# Fitting a minibinder to a bacterial JAB domain-containing protein

The site on this bacterial JAB domain-containing protein posed a problem of mixed chemistry: hydrophobic side chains lay among polar and charged groups, many on loops. An 80-residue minibinder had to cover the former without stranding the latter. All structures and outcomes described here were predicted computationally, not measured by experiment.

Target sequence: MPQRSPRRTHVVRAGLVATSIVLVLAGRPEIVQPGERGSAPRAAPLRAGPGRTAAAVPIPVHALVLSEQARRYLELQYRSYPTEFMGCMIGTIERGTVLVERIAPADVEPSRSTRTHVLPTQSCEAAGWSGTVGVVHSHPDGQNCWYLFPGTVVPTSDAASFRMQPYAVDAIMCGDHLVWIGRDMAEEQLSLLEPRSTDASAPAGR

Starting binder: MFKKLLKELKKEARKEVKKAKKKGEDPQILFIEGLEDLGQYIIDNMKDEKDKREFFEKAFKSVYQILKKNGFELNFYFYE

Folding the sequences together gives this model.
């Protein structure tokens, strides 16, 4: 039987902090606007602009383009690793187009790369990858490749992670496609199975 | 209102961080998993998209500050 939504009784293990607070607050939160919100920051601007290159932030991004090397890197890494990998996308930004010229490995200890998460030990810049315009990480099972809960404007943890990073874009490698997002929080998809070479472009609708 | 919700959230976050420190658990994982549950709660209980986003922003910032104050730095490349 398909489940509905997490009920109050479903406070088992996940989300202890948030789940607990929800159960305490009477089931009818104040949905009415609490008033002063200013112009709701719909873009997740990197509140802190920690010294990134001017081209990386606050430029609106409309397109993401991968070089042949970047595309092949993603395909090889995705096939080769059963856990989440992370890469630093190195390139340039021109007129709202992020051009990824190559991808270099992020500094991740093997124990911090599992089937369900990947955590670097330092930023791409600290690892020596100047010119990073975004981070990419993989979802080995191709599941949950989104930055917003489907059909809503509510951010997932991946969107929260991007918000903590200084880059112009972020991307999730999902096998035959990339899901990526810029600072306007509009997620897009980029097919990696272009009609160029692999007949595996059949929608792995698997 | 959001103030009341945020106060309760912060109270619980402080308790969970202290419990995680005593147990030797990594609170980053618990916090990230809690963000997913928070997102689901917001979807189920709030109607106005601006309120959903505003509350998420305030909740996230509040909990992040609590973790940072207790010596944890978060790297949010996390997936289910």
């Amino acid at each position: 039987m398909p489940q509905r939504s997490p009920r109050r009784t479903h406070v088992v293990r996940a989300g202890l902090v948030a789940t607990s607070i929800v159960l305490v607050l009477a089931g009818r939160p104040e949905i009415v606007q609490p008033g002063e919100r200013g112009s709701a920051p719909r873009a997740a601007p990197l509140r802190a602009g920690p010294g990134r290159t001017a081209a990386a932030v606050p430029i609106p991004v409309h397109a993401l383009v991968l070089s042949e090397q970047a595309r092949r890197y993603l395909e090889l890494q995705y096939r080769s690793y059963p856990t989440e990998f992370m890469g630093c996308m190195i390139g340039t930004i021109e007129r709202g187009t992020v051009l990824v010229e190559r991808i270099a490995p992020a500094d991740v200890e093997p124990s911090r790369s599992t089937r369900t998460h990947v955590l670097p030990t330092q930023s791409c810049e600290a690892a020596g990858w100047s010119g990073t315009v975004g981070v990419v990480h993989s979802h080995p099972d191709g599941q949950n490749c989104w930055y917003l809960f489907p059909g809503t404007v509510v951010p997932t943890s991946d969107a929260a992670s991007f918000r903590m990073q200084p880059y112009a874009v972020d991307a999730i490698m999902c096998g035959d496609h990339l899901v990526w997002i810029g600072r306007d929080m509009a997620e897009e998809q980029l097919s990696l199975l272009e009609p160029r070479s692999t007949d595996a472009s059949a929608p792995a609708g698997r | 209102m959001f103030k009341k919700l945020l106060k309760e959230l912060k109270k619980e976050a402080r308790k969970e961080v202290k419990k995680a420190k005593k147990k030797g658990e990594d609170p980053q994982i618990l916090f990230i998993e809690g963000l997913e549950d928070l997102g689901q709660y917001i979807i189920d209980n709030m109607k106005d998209e601006k309120d959903k986003r505003e509350f998420f922003e305030k909740a996230f910032k509040s909990v992040y500050q609590i973790l940072k104050k207790n010596g944890f730095e978060l790297n949010f490349y996390f997936y289910e």

Each variant was made from, and compared with, the best design so far, called the working design. All mutations were in the binder.

## E36->L

E36->L ranked worse. From helix 2, the glutamate had packed against target F149 and hydrogen-bonded to target S157, including its backbone. Leucine cannot make those bonds, which may explain why the variant had no reliable pose.

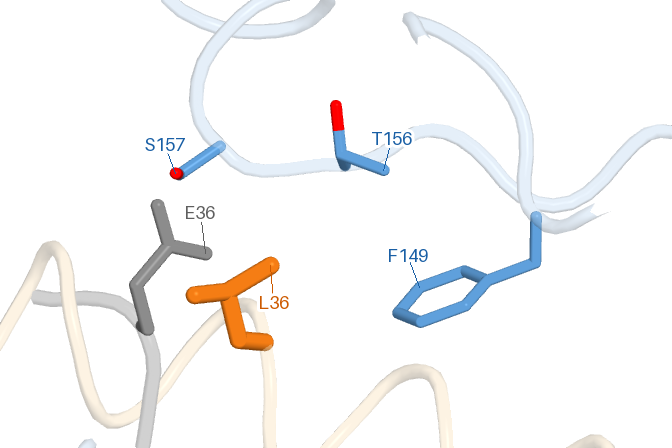
E36->L near target F149, T156 and S157, with the old side chain gray, the new one orange and target residues blue. Throughout, dashed lines are the polar contacts of just the one model drawn; the text follows the consensus of the predictions, so the two can differ.

## R53->D

R53->D ranked about level. The helix 3 arginine had only grazed target V153, whereas aspartate formed a salt bridge with target R163 in a shifted pose. Binder E57 had already paired with that arginine, so a second acid perhaps added little.

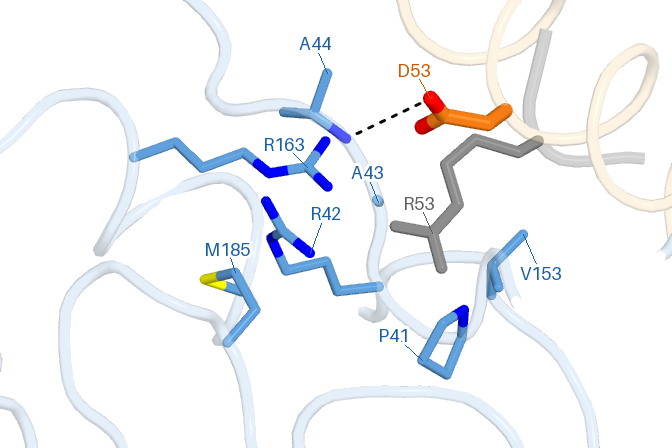
R53->D with nearby target residues, including V153 and R163.

## L5->M + K47->M + E57->D

L5->M + K47->M + E57->D left the prediction essentially unchanged. The shorter acid preserved the salt bridge to target R163, and loop position 47 stayed off the interface. Position 5 in helix 1 lost target L25, while binder R53 gained target P155 as the pose moved.

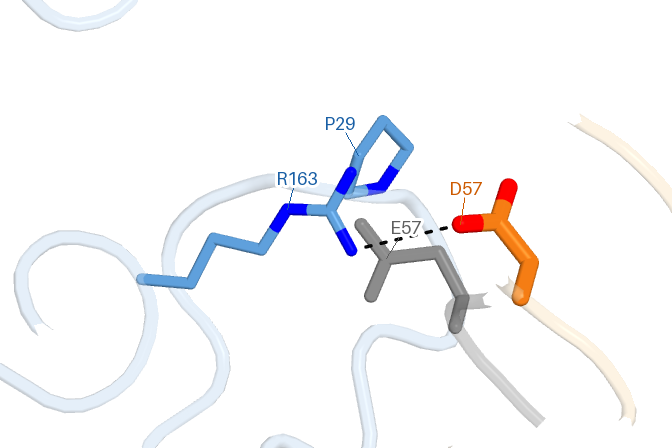
E57->D beside target P29 and R163.

## Q40->R + Y41->F + F78->P + E80->R

Q40->R + Y41->F + F78->P + E80->R came out ahead and became the working design. In helix 2, R40 packed on target F149 and F41 on target L25, where their predecessors had made little contact. In the C-terminal tail, position 78 traded packing on target H117 for a backbone hydrogen bond to target S161. R80 made backbone bonds to target H139 and D158, whereas E80 had only brushed target T116. The shifted pose plausibly anchored the tail better, but no single mutation could be credited.

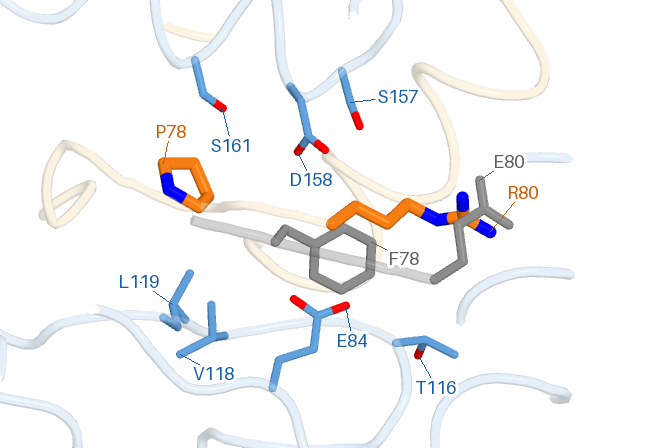
E80->R and F78->P near target V118, L119, D158 and S161, with the old binder laid onto the new pose.

## Y77->H

Y77->H was predicted to bind more weakly. This tail tyrosine had packed against target residues including M86, P120 and V135, and hydrogen-bonded to target Y167 and the C124 backbone. Histidine merely skimmed target M164, Q165 and P166 in an altered pose, suggesting that the smaller, more polar ring could not fill the same space.

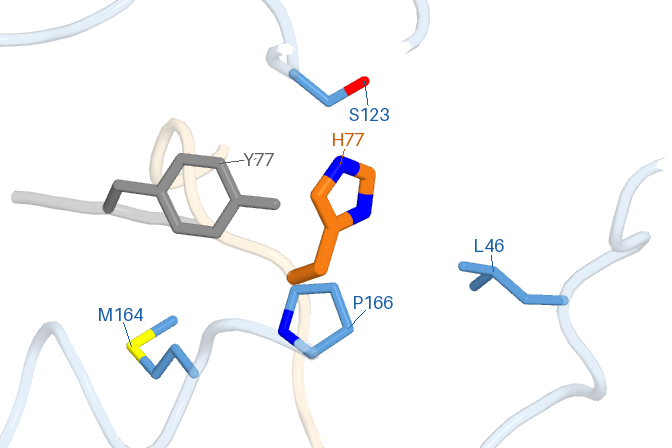
Y77->H near target S123, M164 and P166, with the old binder laid onto the new pose.

## E8->N + E12->R + Y79->H

E8->N + E12->R + Y79->H scored neither above nor below the working design. In helix 1, position 8 lost target V24 and position 12 remained marginal. H79 kept the tyrosine's packing on target M86 and H137 and its backbone bond to target V118, but lost other packing and bonded to H137 instead of target D170. That bond, and new contact between binder L74 and target M164, may have compensated.

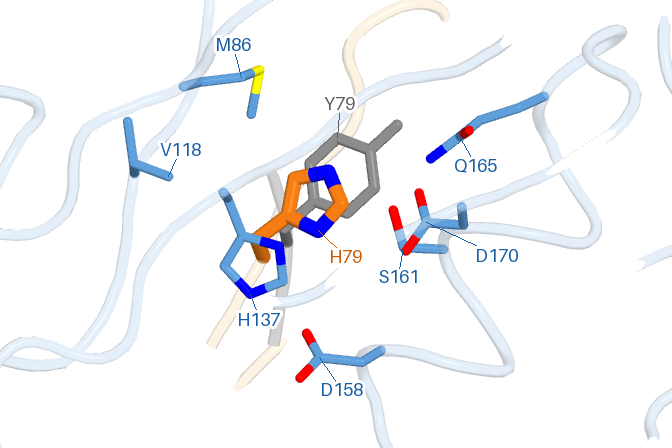
Y79->H among target residues including M86, V118, H137 and D170.

## I42->Y

I42->Y ranked far worse, with no dependable pose. The helix 2 isoleucine had made only glancing contact with target V154, so lost contacts hardly explained the result. The bulky ring may have disturbed the binder's own packing.

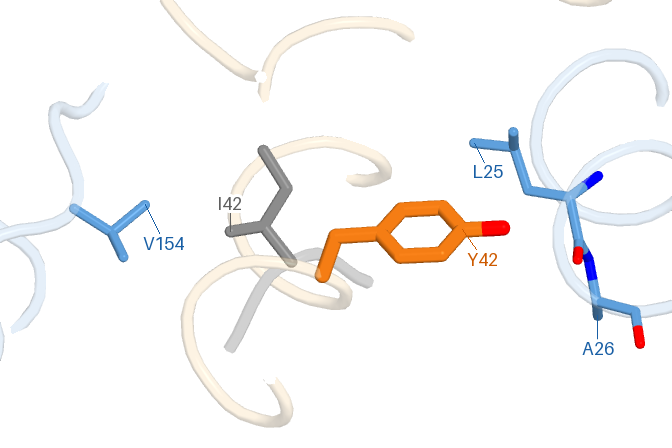
I42->Y near target L25, A26 and V154, with the variant laid onto the earlier pose.

## E25->Q + E33->L + K52->L

E25->Q + E33->L + K52->L fell far behind and could not be placed with confidence. Loop residue E25 had lightly touched target R13, E33 in helix 2 had grazed target H10, T116 and H117, and K52 in helix 3 had packed on target V154. Three charges disappeared together, and these modest contacts did not identify a cause.

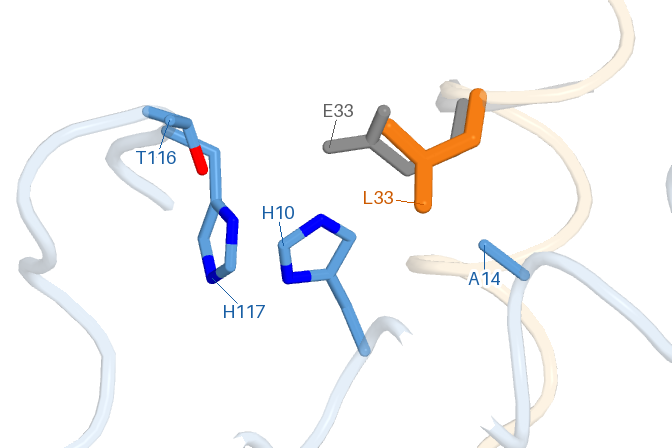
E33->L near target H10, T116 and H117, with the variant laid onto the earlier pose.

## E33->K

E33->K was predicted to stabilize the complex and was carried forward. Like glutamate, lysine only brushed target T116 and H117. The pose shifted, however, bringing binder I32 against target S157 and binder Y77 against target S161, so the benefit was probably indirect.

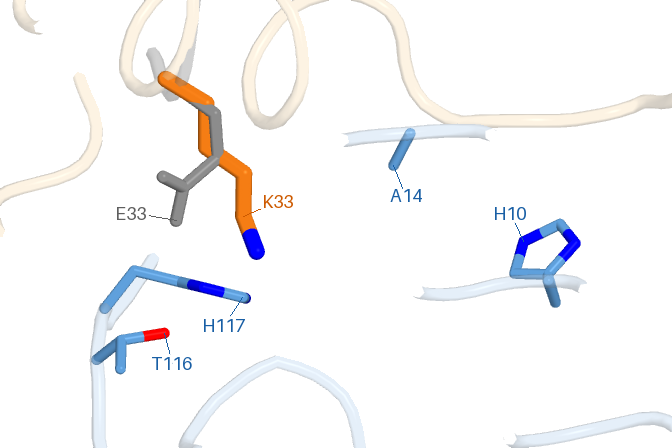
E33->K beside target H10, A14, T116 and H117.

## Y79->W

Y79->W scored below the working design. Tyrosine had nestled among target M86, V135, H137, D158 and S161, hydrogen-bonding to target D170 and the V118 backbone. Tryptophan held no persistent contact, and in the shifted pose binder I32 and E36 lost their packing on target S157, as did binder F76 on target P120. The pocket had tolerated histidine in combination, so the larger indole probably did not fit.

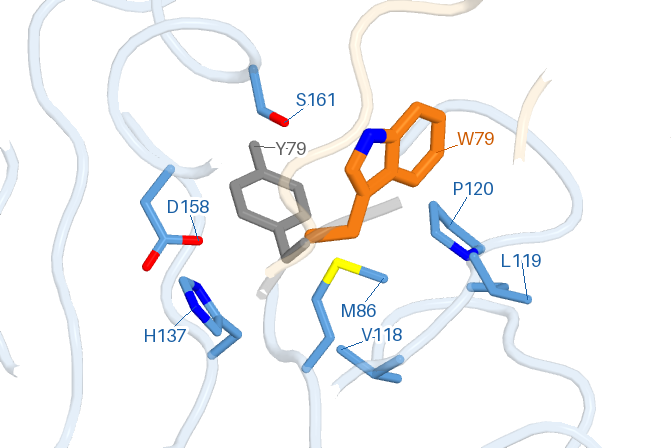
Y79->W near target M86, V118, H137, D158 and S161.

## F2->Y + L5->M + E36->R + F56->Q

F2->Y + L5->M + E36->R + F56->Q ranked much worse and gave no credible pose. F2 had been free of the target, but L5 had packed on target L25 and I31, E36 had bonded to target S157, and F56 in helix 3 had covered target P155. Losing the acid was a plausible cause, given the earlier leucine result, although losing the aromatic ring could also have mattered.

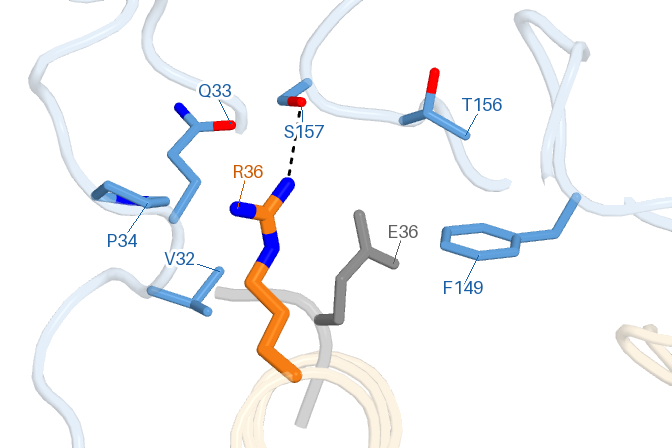
E36->R near target F149, T156 and S157.

## F56->Y

F56->Y was predicted to bind more tightly and became the working design. Tyrosine kept the packing on target P155, proline being a good partner for aromatic rings. As the pose adjusted, binder F60 and Y64 gained target P50, and Y64 also reached target G51, while binder L35 lost target S157 and F60 lost target A160. With no hydrogen bond evident for the hydroxyl, this repacking seemed the likelier explanation.

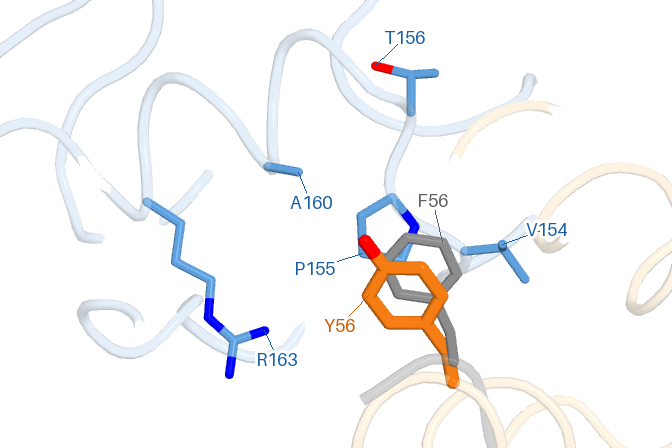
F56->Y beside target V154, P155, A160 and R163.

## F2->Y

F2->Y alone made no appreciable difference to the ranking. Neither ring engaged the target steadily from the N-terminus. A shift in pose removed contacts with target V17, S157 and G51 elsewhere, without evident cost.

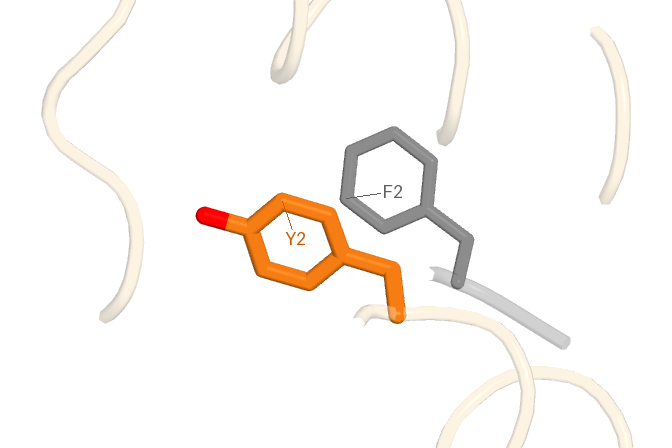
F2->Y with the old binder laid onto the new pose and no target residue near enough to draw.

## E16->I

E16->I came out even. This helix 1 position exchanged packing on target L16 and V17 for packing on target R13, apparently swapping one peripheral contact for another.

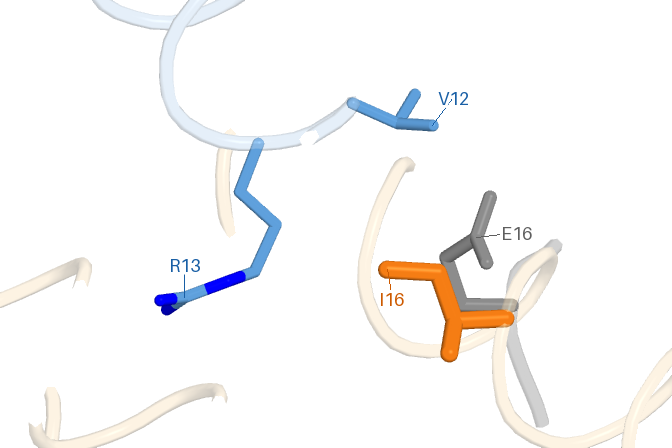
E16->I near target V12 and R13, with the old binder laid onto the new pose.

## L30->F + E49->W + Y64->S + N75->D

L30->F + E49->W + Y64->S + N75->D scored far below the working design, leaving the pose uncertain. L30 in helix 2 had lacked a steady partner. In helix 3, however, E49 had bonded to the target V153 backbone, and Y64 had packed on target P50, G51 and M164 and bonded to the P50 backbone. Tail residue N75 had bonded to target R52. Disturbing several anchors at once probably contributed.

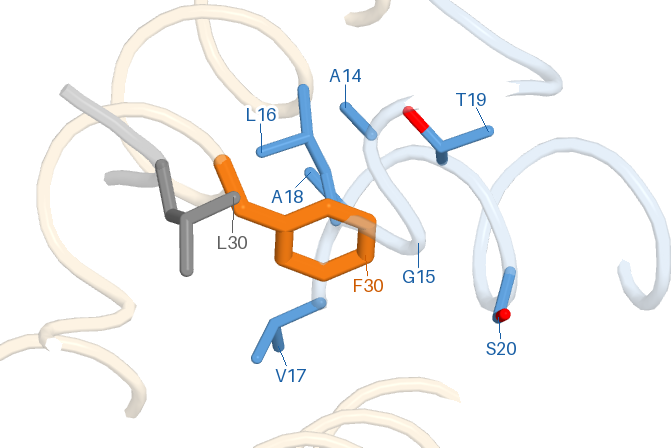
L30->F beside target residues A14 to S20, with the variant laid onto the earlier pose.

## I32->L + K33->D + I43->V

I32->L + K33->D + I43->V ranked better and was retained. These helix 2 mutations shifted the pose but preserved packing, position 32 on target S157 and position 43 on target F149, T152 and V154. D33 packed against and hydrogen-bonded to target H117, which lysine had only grazed. A short carboxylate suits a histidine partner, though its contribution was not isolated.

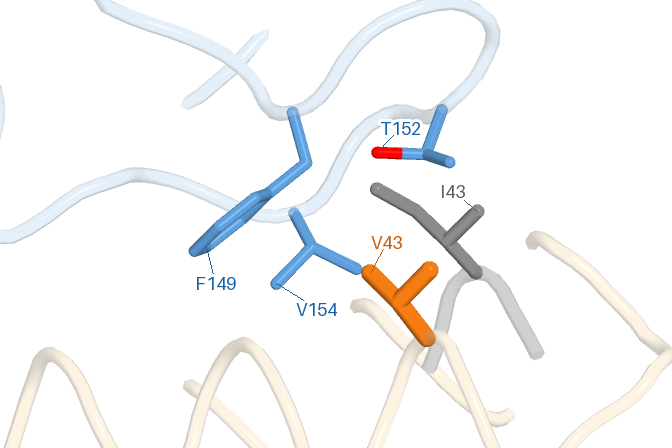
I43->V against target F149, T152 and V154.

## L9->I + L30->H + D37->V + R40->N

L9->I + L30->H + D37->V + R40->N came out far behind in the prediction. Position 9 in helix 1 lost target I21, while V37 in helix 2 gained it along with firmer contact with target A18. H30 just reached target R13, and N40 still packed on target F149. In the shifted pose, binder L32 lost target S157, and binder P78 lost both target L119 and its bond to target S161. Those losses may have outweighed the new hydrophobic contact.

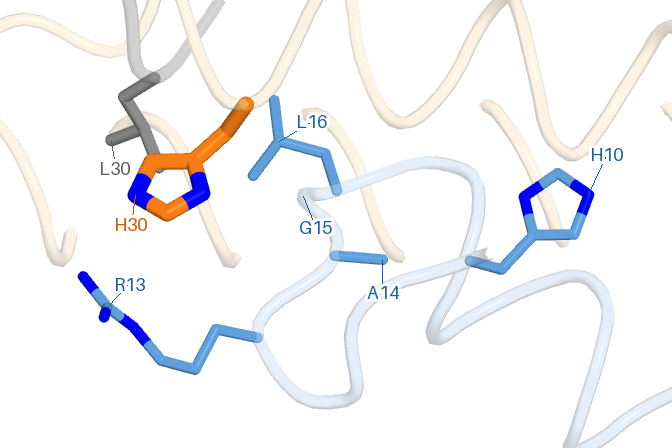
L30->H near target H10, R13 and L16.

## The final design

The best design combined Q40->R + Y41->F + F78->P + E80->R with F56->Y and I32->L + K33->D + I43->V, position 33 having passed from glutamate through lysine. It ranked far better than the start, with a confidently predicted interface.

Final binder: MFKKLLKELKKEARKEVKKAKKKGEDPQILFLDGLEDLGRFIVDNMKDEKDKREFYEKAFKSVYQILKKNGFELNFYPYR

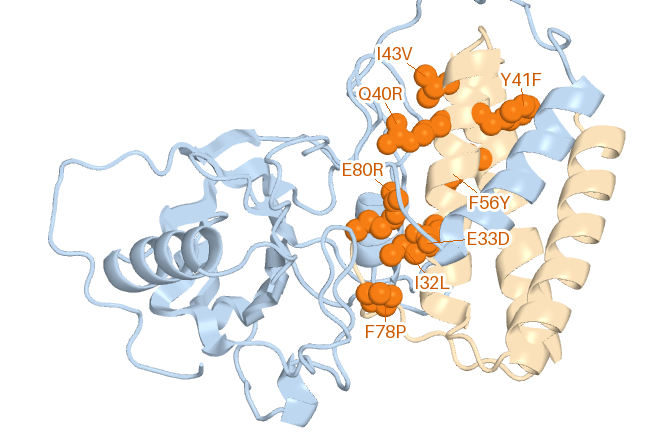
The final complex, with the target pale blue, the binder pale orange and side chains that differ from the start as orange spheres.

## What this target wants from a binder

The predictions favored a tail anchored by backbone hydrogen bonds from binder positions 78 to 80, with Y79 filling the pocket around target M86, H137 and D170. Tyrosine was also preferred to histidine at 77, although it made no steady contact in the final model.

On helix 2, they favored E36 bonding to target S157 and, as parts of combined changes, D33 at target H117, R40 at target F149 and a compact aliphatic residue at 43. On helix 3, the favored designs placed tyrosine at 56 over target P155, aromatics at 60 and 64 against target M164, and an acid at 57 facing target R163.

The predictions argued against larger rings at 42 and 79, against replacing the acid at 36, and against changing several polar anchors together. Extra charge pairing at 53 and the single mutations at 2 and 16 brought no predicted gain.